# Reading a Nanobody Interface on a Carrier Domain

The target is the carrier domain of Vlms, a nonribosomal peptide synthetase from Lecanicillium. Carrier domains hold the growing product on a flexible arm attached to a conserved serine.

The site lies on the domain's helices. Ile39, Met42, Val45, Val57 and Leu61 offer greasy surface, Ser46 and Gln43 offer polar groups, and Lys16, Arg49 and Arg58 bring positive charge.

Target sequence: SSMSTVEQELRQIWSKVLDVPLRSVTYSANFFSLGGDSITAMQVVSACRARGIIVTVRKVLDCQTIPQLALAAESQA

The binder is a nanobody, a single antibody domain that reaches its target mainly through three loops, CDR1, CDR2 and CDR3. Residues are numbered sequentially along each chain, not by an antibody scheme.

Starting binder sequence: QVQLQESGGGLVQAGGSLRLSCAAAGRTEGIDLIGWFRQAPGKEREFVGTMLLEGGEPYYADSVKGRFIISRDNAKNTVYLQMNSLKPEDTAVYYCAAFIWGGSSDFFYTYWGQGTQVTVSS

Every structure and outcome here is computed, not measured: the complexes are predicted, and the candidates are compared by how their modelled interfaces score. Each candidate mutates the working design, meaning the best one so far.

## 1. Leu33Ile and Tyr59Lys

Candidate 1 changes Leu33 in CDR1 to Ile and Tyr59 in CDR2 to Lys. What happens to binding?

Prediction: affinity falls sharply, and the working design stands. Leu33 sits against the target's Met42, Val45 and Ser46, while Tyr59 covers Val57, Arg58 and Leu61. The mutant has no reliable modelled placement, so its new contacts cannot be read. Lysine beside Arg58 probably suits the site poorly, since both are positive, but the two mutations are not separated.

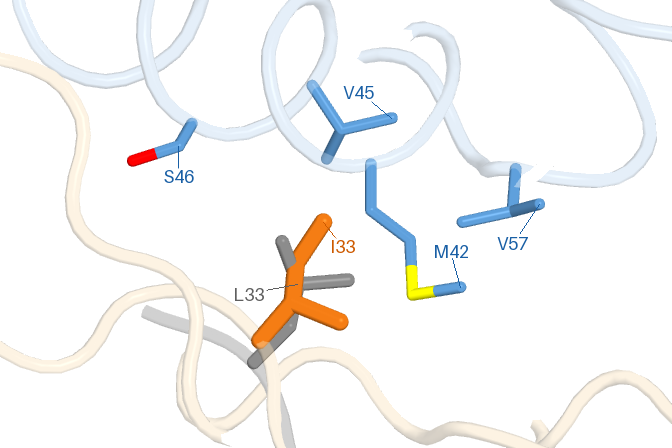
Close-up of Leu33Ile laid onto the earlier design's pose, with target residues Met42, Val45, Ser46 and Val57; the old side chain is gray, the new one orange and the target's residues blue. Dashes in these pictures mark polar contacts in a single prediction; the discussion ignores those that don't recur across predictions.

## 2. Phe99Asn

Candidate 2 makes one mutation, Phe99Asn, in CDR3. Can a small polar residue do this job?

Prediction: no; binding is greatly reduced, and the mutation is dropped. Phe99 rests on the target's Ile39, Met42 and Gln43, and with Asn the model finds no dependable pose. The likely reason is polarity: Asn offers little to the greasy Ile39 and Met42.

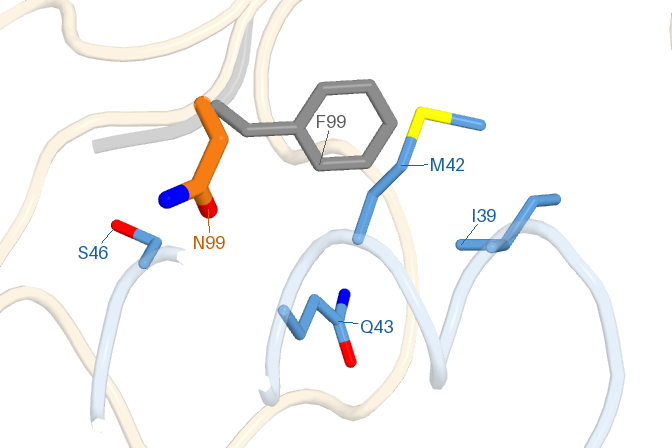
Close-up of Phe99Asn laid onto the earlier design's pose, with target residues Ile39, Met42, Gln43 and Ser46.

## 3. Glu54Asp

Glu54Asp shortens an acidic side chain in CDR2. Does the lost length matter?

Prediction: affinity is essentially unchanged, so the working design keeps Glu54. Glu54 both packs against the target's Arg49 and forms a salt bridge with it. Asp54 keeps the salt bridge but loses the packing, and the binder's Asp106 loses its salt bridge with Arg51. Keeping the negative charge may be what makes the swap tolerable.

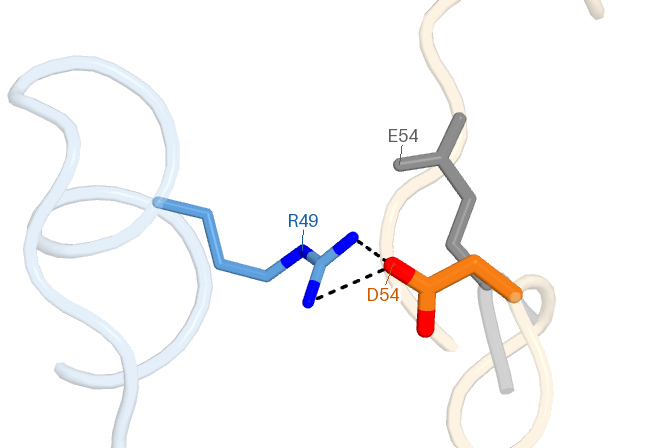
Close-up of Glu54Asp, with target residue Arg49.

## 4. Asp32Tyr, Phe99Ile and Trp101Glu

Candidate 4 combines Asp32Tyr in CDR1 with Phe99Ile and Trp101Glu in CDR3. Does the interface survive?

Prediction: binding is reduced, and none of the three is kept. Asp32 hydrogen-bonds to the target's Ser46 and pairs with Arg49, Phe99 covers Ile39, Met42 and Gln43, and Trp101 packs on Ser46, Ala47 and Ala50. The mutant's pose is too uncertain to show what replaces these contacts. Losing the negative charge facing Arg49 is a plausible cost, though the blame cannot be divided.

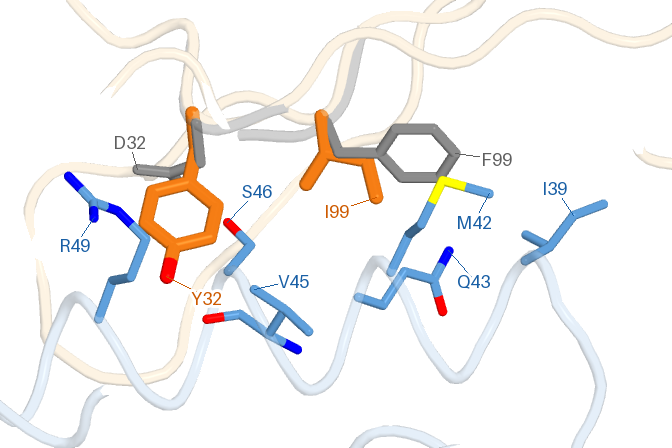
Close-up of Asp32Tyr and Phe99Ile laid onto the earlier design's pose, with target residues Ile39, Met42, Gln43, Val45, Ser46 and Arg49.

## 5. Leu52Asp

Leu52 in CDR2 packs on Arg49 of the target. What if it becomes Asp?

Prediction: affinity rises, and Leu52Asp joins the working design. The packing gives way to a salt bridge with the same arginine. Because this mutation is alone, the gain belongs to it, and the natural inference is that an acid matches Arg49's positive charge better than a greasy side chain does.

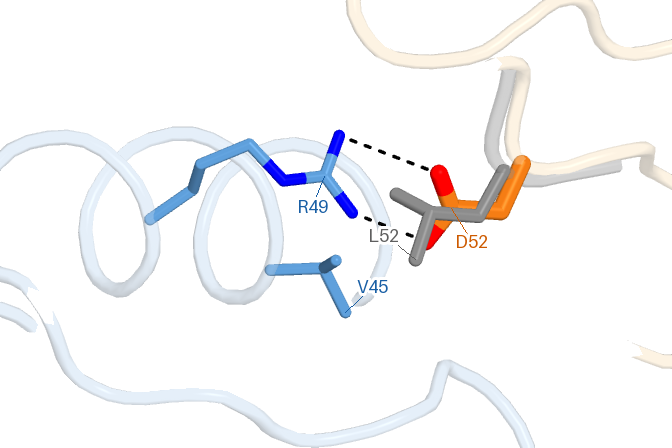
Close-up of Leu52Asp, with target residues Val45 and Arg49.

## 6. Gly35Asp, Phe99Ser and Asp106Gly

Candidate 6 applies Gly35Asp in CDR1 and Phe99Ser and Asp106Gly in CDR3. How does the trio fare?

Prediction: very poorly; affinity drops a long way and the working design is retained. Gly35 only grazes the target's Met42, Phe99 packs on Ile39, Met42 and Gln43, and Asp106 forms a salt bridge with Lys16. No trustworthy pose emerges for the mutant. Small, polar Ser99 probably covers the greasy patch badly, but each mutation's share is unknown.

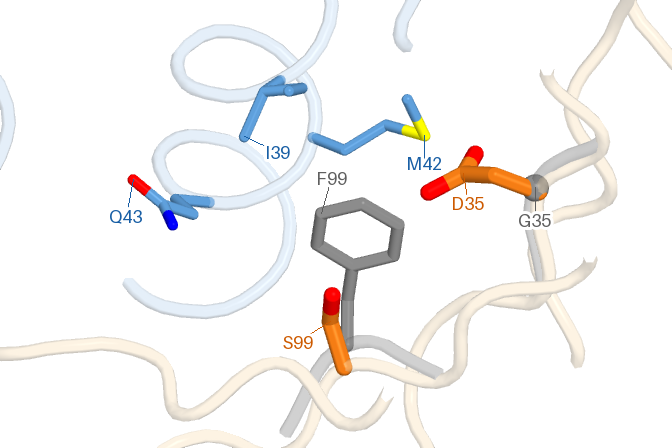
Close-up of Phe99Ser and Gly35Asp laid onto the earlier design's pose, with target residues Ile39, Met42 and Gln43.

## 7. Asp32Tyr and Phe108Tyr

Here Asp32Tyr in CDR1 is paired with Phe108Tyr in CDR3. Can new aromatic contacts make up for a lost acid?

Prediction: apparently not, as binding is reduced and both mutations are discarded. Tyr32 packs on the target's Arg49 and Ala50 but gives up Asp32's hydrogen bond to Ser46 and its salt bridge with Arg49. Tyr108 still packs on Val17 and Gln43 and adds a hydrogen bond to Val17's backbone. The missing charge at position 32 is the likelier weakness, though the pair was not split.

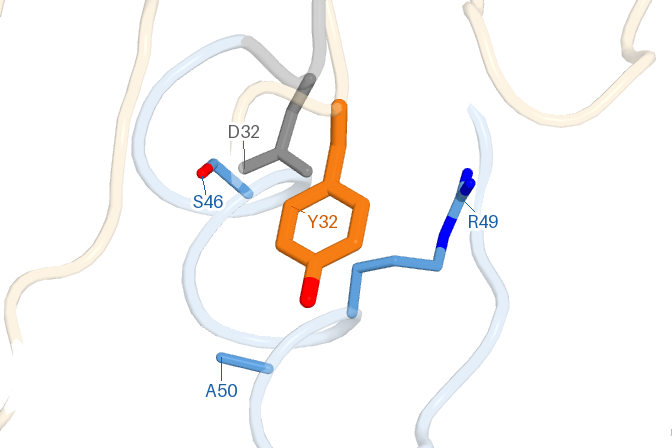
Close-up of Asp32Tyr, with target residues Ser46, Arg49 and Ala50.

## 8. Tyr59Phe and Phe99Ile

Candidate 8 trims a hydroxyl in CDR2 with Tyr59Phe and swaps aromatic for aliphatic in CDR3 with Phe99Ile. Is anything gained?

Prediction: yes, affinity rises, and both mutations are carried forward. Phe59 keeps its predecessor's packing on the target's Val57, Arg58 and Leu61. Ile99 holds Met42 and Gln43 but lets go of Ile39. Elsewhere, Phe47 loses Met42, and Trp101 loses a backbone hydrogen bond to Ser46. The contacts do not explain the improvement, and the pair shares the credit.

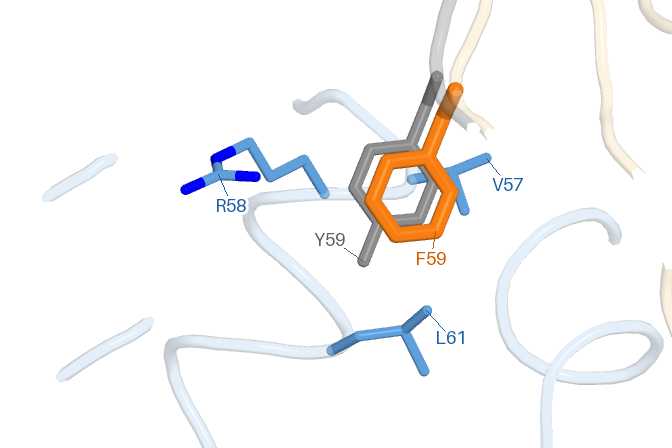
Close-up of Tyr59Phe, with target residues Val57, Arg58 and Leu61.

## 9. Glu29Val and Ser105Phe

Neither Glu29 in CDR1 nor Ser105 in CDR3 holds a steady target contact. What do Glu29Val and Ser105Phe change?

Prediction: binding is unchanged to any useful degree, and the working design remains. Val29 still touches nothing steadily, and Phe105 makes only marginal contact with the target's Lys16. Mutations that barely meet the target would be expected to shift little.

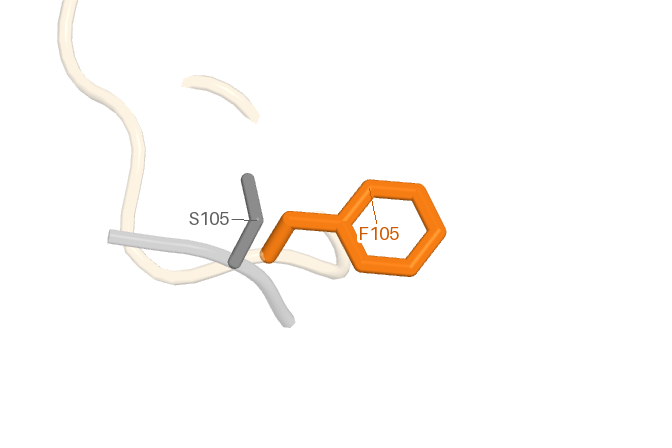
Close-up of Ser105Phe, with no target residue close enough to be drawn.

## 10. Leu33Phe, Glu54Tyr and Phe108Ser

Candidate 10 enlarges one side chain in CDR1 (Leu33Phe), makes another aromatic in CDR2 (Glu54Tyr) and shrinks a third in CDR3 (Phe108Ser). Where does the balance fall?

Prediction: about level, so the three are not adopted. Phe33 keeps the target's Met42 and Val45 and adds Val57, while Tyr54 still packs on Arg49. Ser108 keeps Gln43 but loses Val17; Thr50 loses Val57, and Ile99 loses Gln43. Gains and losses may offset one another.

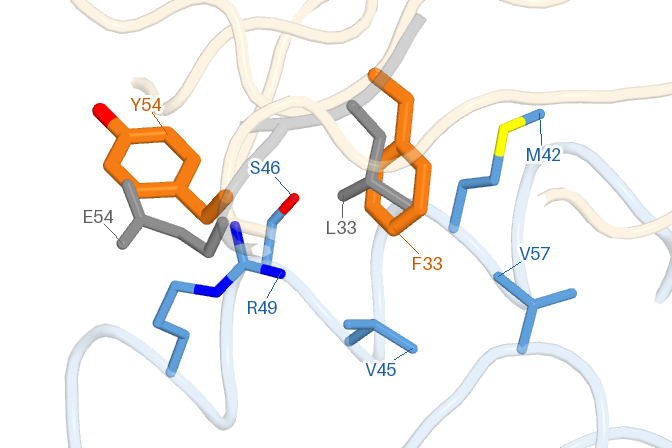
Close-up of Leu33Phe and Glu54Tyr, with target residues Met42, Val45, Ser46, Arg49 and Val57.

## 11. Asp32Leu

Asp32Leu is tested alone in CDR1. How much rests on this acid?

Prediction: a great deal, for affinity falls steeply and Asp32 stays. It hydrogen-bonds to and packs on the target's Ser46 and forms a salt bridge with Arg49. With Leu32 the modelled pose is no longer dependable. Leucine has neither the charge for Arg49 nor a polar group for Ser46, which probably accounts for the loss.

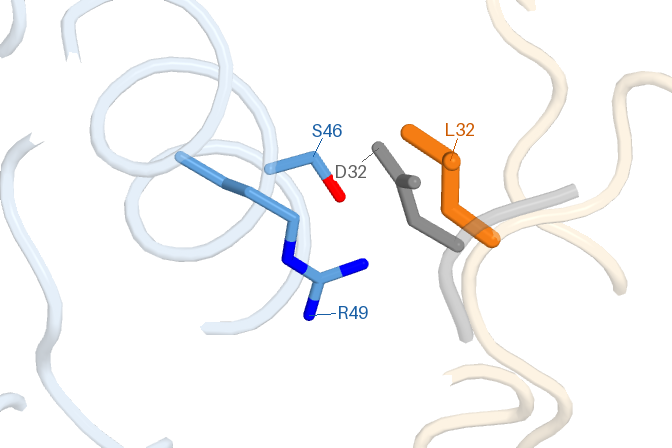
Close-up of Asp32Leu, with target residues Ser46 and Arg49.

## 12. Asp52Glu, Ile99Tyr and Trp101Gln

This candidate lengthens the acid in CDR2 with Asp52Glu and alters CDR3 with Ile99Tyr and Trp101Gln. Does the site accept them together?

Prediction: binding is severely reduced, and all three are rejected. Asp52 pairs with the target's Arg49, Ile99 packs on Met42 and Gln43, and Trp101 covers Ala47 and Ala50. No confident arrangement replaces them. Polar Gln101 may cover the alanines less well than Trp, but the trial cannot single out a culprit.

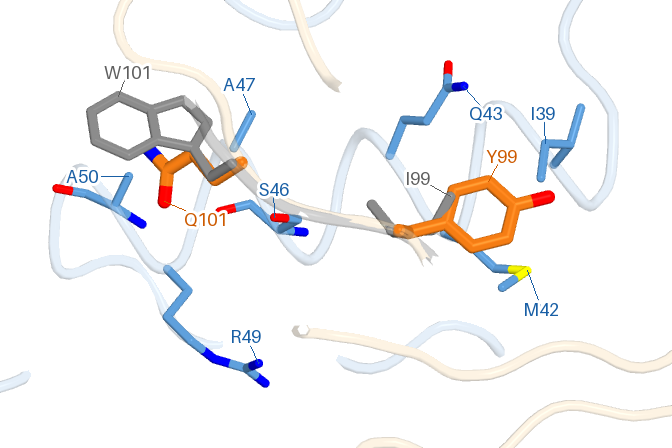
Close-up of Ile99Tyr and Trp101Gln laid onto the earlier design's pose, with target residues Ile39, Met42, Gln43, Ser46, Ala47, Arg49 and Ala50.

## 13. Gly56Pro and Ser105Phe

Gly56Pro in CDR2 joins Ser105Phe in CDR3. Neither original residue steadily contacts the target. Is the pair harmless?

Prediction: no, affinity falls, and the working design is unaltered. Pro56 of the binder gains packing on Thr56 of the target, while Phe105 still finds no steady partner. The contacts leave the decline unexplained; proline's rigidity in the loop is one possible cause.

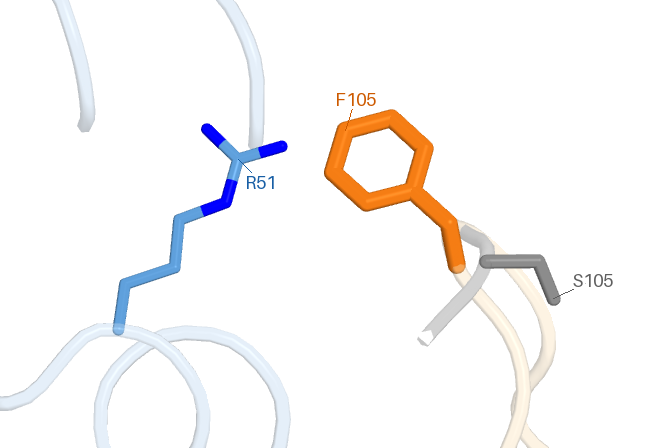
Close-up of Ser105Phe, with target residue Arg51.

## 14. Asp32Glu, Asp106Tyr and Phe108Ser

Candidate 14 keeps an acid in CDR1 with Asp32Glu and changes CDR3 with Asp106Tyr and Phe108Ser. What is the net effect?

Prediction: next to none, so the working design is kept. Glu32 preserves every contact of Asp32 with the target's Ser46 and Arg49. Tyr106 hydrogen-bonds to Gln12 and Arg51 and packs on both, as well as on Ile13 and Lys16. Ser108 loses Val17 and merely brushes Gln43 and Ser46. Tyr106's larger surface may compensate for the smaller Ser108.

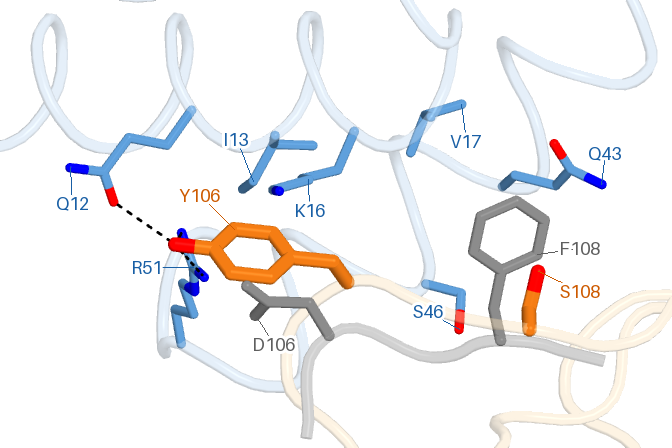
Close-up of Asp106Tyr and Phe108Ser, with target residues Gln12, Ile13, Lys16, Val17, Gln43, Ser46 and Arg51.

## 15. Asp32Gln, Thr50Leu and Trp101Val

Asp32Gln in CDR1, Thr50Leu in CDR2 and Trp101Val in CDR3 arrive together. Is a polar but neutral residue enough at position 32?

Prediction: this combination suffers a large fall in affinity and is set aside. Gln32 keeps the hydrogen bond to the target's Ser46 but has no salt bridge with Arg49. Leu50 packs on Met42 and Val57 just as Thr50 does. Val101 touches Ser46 instead of Ala47 and Ala50. Lost charge and a smaller side chain at 101 are both plausible causes.

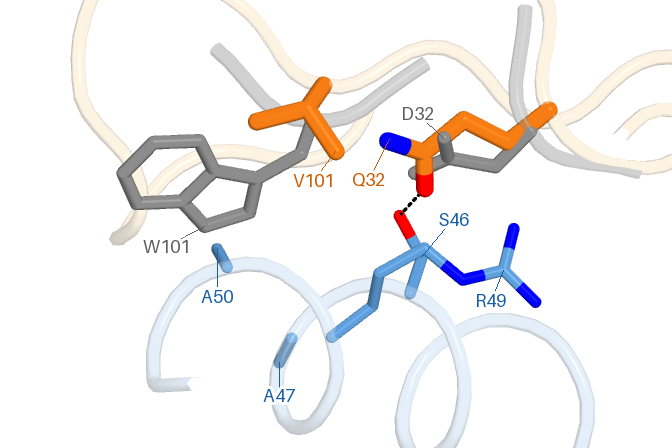
Close-up of Asp32Gln and Trp101Val, with target residues Ser46, Ala47, Arg49 and Ala50.

## 16. Glu54Gln, Ile100Pro and Tyr109Glu

Candidate 16 neutralizes an acid in CDR2 with Glu54Gln and changes CDR3 with Ile100Pro and Tyr109Glu. Does it move the design?

Prediction: upward; binding is improved, and all three enter the working design. Gln54 packs on the target's Arg49 as Glu54 does, and Glu109, like Tyr109, has no steady contact. Pro100 and Gly102 gain backbone hydrogen bonds to Ser46. Phe107 now packs on Val17 and Gln43, though Phe108 loses Gln43. The added CDR3 contacts may help, but no single mutation can claim the gain.

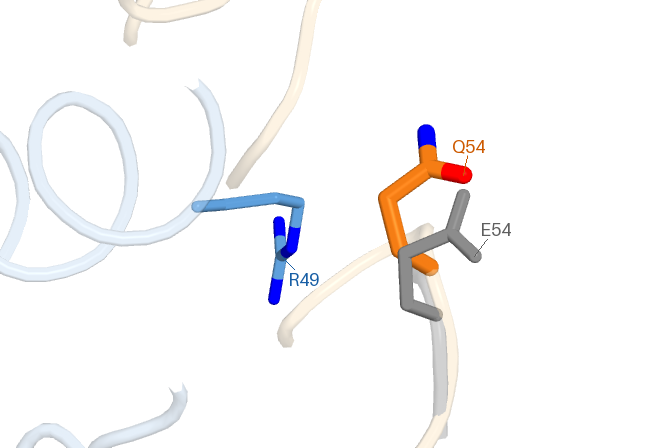
Close-up of Glu54Gln, with target residue Arg49.

## 17. Asp32Leu, Gly35Glu and Asp52Asn

Asp32Leu and Gly35Glu alter CDR1, and Asp52Asn alters CDR2. What becomes of the contacts with Arg49?

Prediction: affinity collapses, and the working design holds. Both Asp32 and Asp52 form salt bridges with the target's Arg49, while Gly35 just grazes Met42. The mutant has no believable pose. Removing two negative charges opposite an arginine is a likely cause, although Glu35 may also contribute.

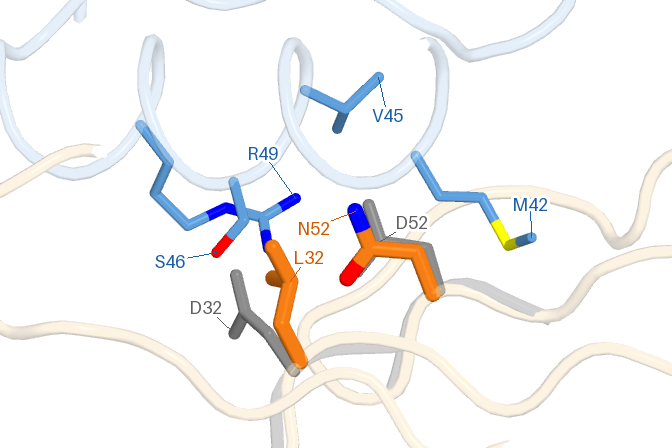
Close-up of Asp32Leu and Asp52Asn laid onto the earlier design's pose, with target residues Met42, Val45, Ser46 and Arg49.

## 18. Asp32His and Thr50Phe

Candidate 18 sets Asp32His in CDR1 beside Thr50Phe in CDR2. Can histidine stand in for the acid?

Prediction: not in this pairing, where binding is very strongly reduced and neither mutation is kept. Asp32 serves the target's Ser46 and Arg49, and Thr50 packs on Met42 and Val57. The new pose is unreliable. Histidine lacks the negative charge that Arg49 favors, but bulky Phe50 could be at fault too.

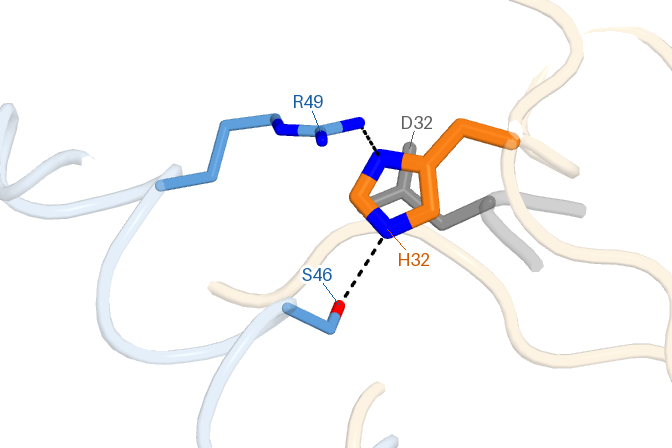
Close-up of Asp32His, with target residues Ser46 and Arg49.

## 19. Gly102Ser

Gly102Ser adds a small polar side chain in CDR3. Does the extra group pay off?

Prediction: affinity is much the same, and Gly102 remains. Ser102 keeps the backbone hydrogen bond to the target's Ser46, while its side chain adds hydrogen bonds to the backbone of Ser46 and Ala47 and packs on Ala47. Asp106 regains Lys16, and Phe108 regains Gln43, but Phe107 loses Val17, Gln43 and Ala47. These changes plausibly cancel.

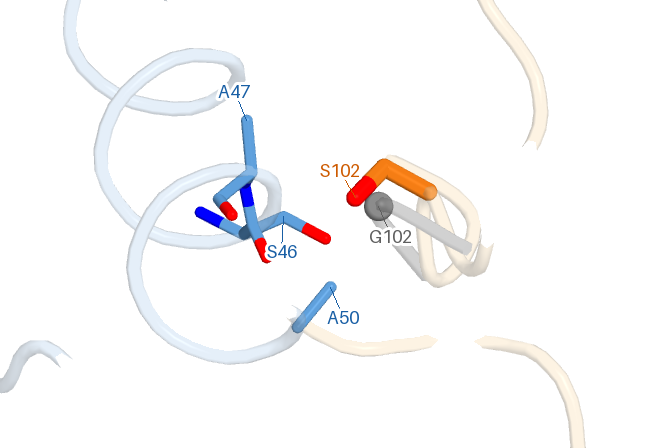
Close-up of Gly102Ser, with target residues Ser46, Ala47 and Ala50.

## The final design

The best design is the one reached with candidate 16. It carries Leu52Asp, Glu54Gln, Tyr59Phe, Phe99Ile, Ile100Pro and Tyr109Glu, and its predicted affinity is far above that of the start.

Final binder sequence: QVQLQESGGGLVQAGGSLRLSCAAAGRTEGIDLIGWFRQAPGKEREFVGTMDLQGGEPFYADSVKGRFIISRDNAKNTVYLQMNSLKPEDTAVYYCAAIPWGGSSDFFETYWGQGTQVTVSS

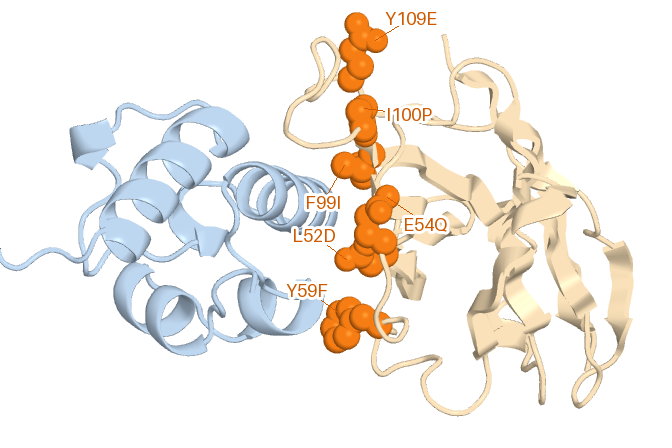
The whole final complex, with the target pale blue, the binder pale orange and the side chains that differ from the start shown as orange spheres.

## What this target wants from a binder

The predictions favor negative charge facing the target's Arg49. At position 32, Asp also serves Ser46. Leu fails there on its own, and Tyr, Gln and His appear only in losing combinations, while Glu is tolerated in one that breaks even. At position 52, Asp is a clear gain over Leu; Glu and Asn occur only in failing groups, so their own effects remain open. Position 54 is more forgiving: Asp, Tyr and Gln all appear without a predicted loss.

The greasy surface favors hydrophobic partners. Position 59 suits Phe against Val57, Arg58 and Leu61, and Lys there is a doubtful choice. Position 99 needs a side chain that can cover Met42. Asn fails alone, whereas Ile belongs to one improved pair, despite an earlier losing trio. Leu33 is a sound choice, with Phe tolerated in combination. Trp101 is best left alone, since Glu, Gln and Val all come with losses, though never in isolation. The same caution covers Thr50 and Gly35.

The rest of CDR3 has more freedom. Ser at 108 is tolerated in two combinations, and Ser at 102 brings no gain despite its new hydrogen bonds. More contacts, then, do not guarantee better predicted binding. What the predictions favor most is matching charge at Arg49, keeping the greasy patch covered and avoiding small polar residues at position 99.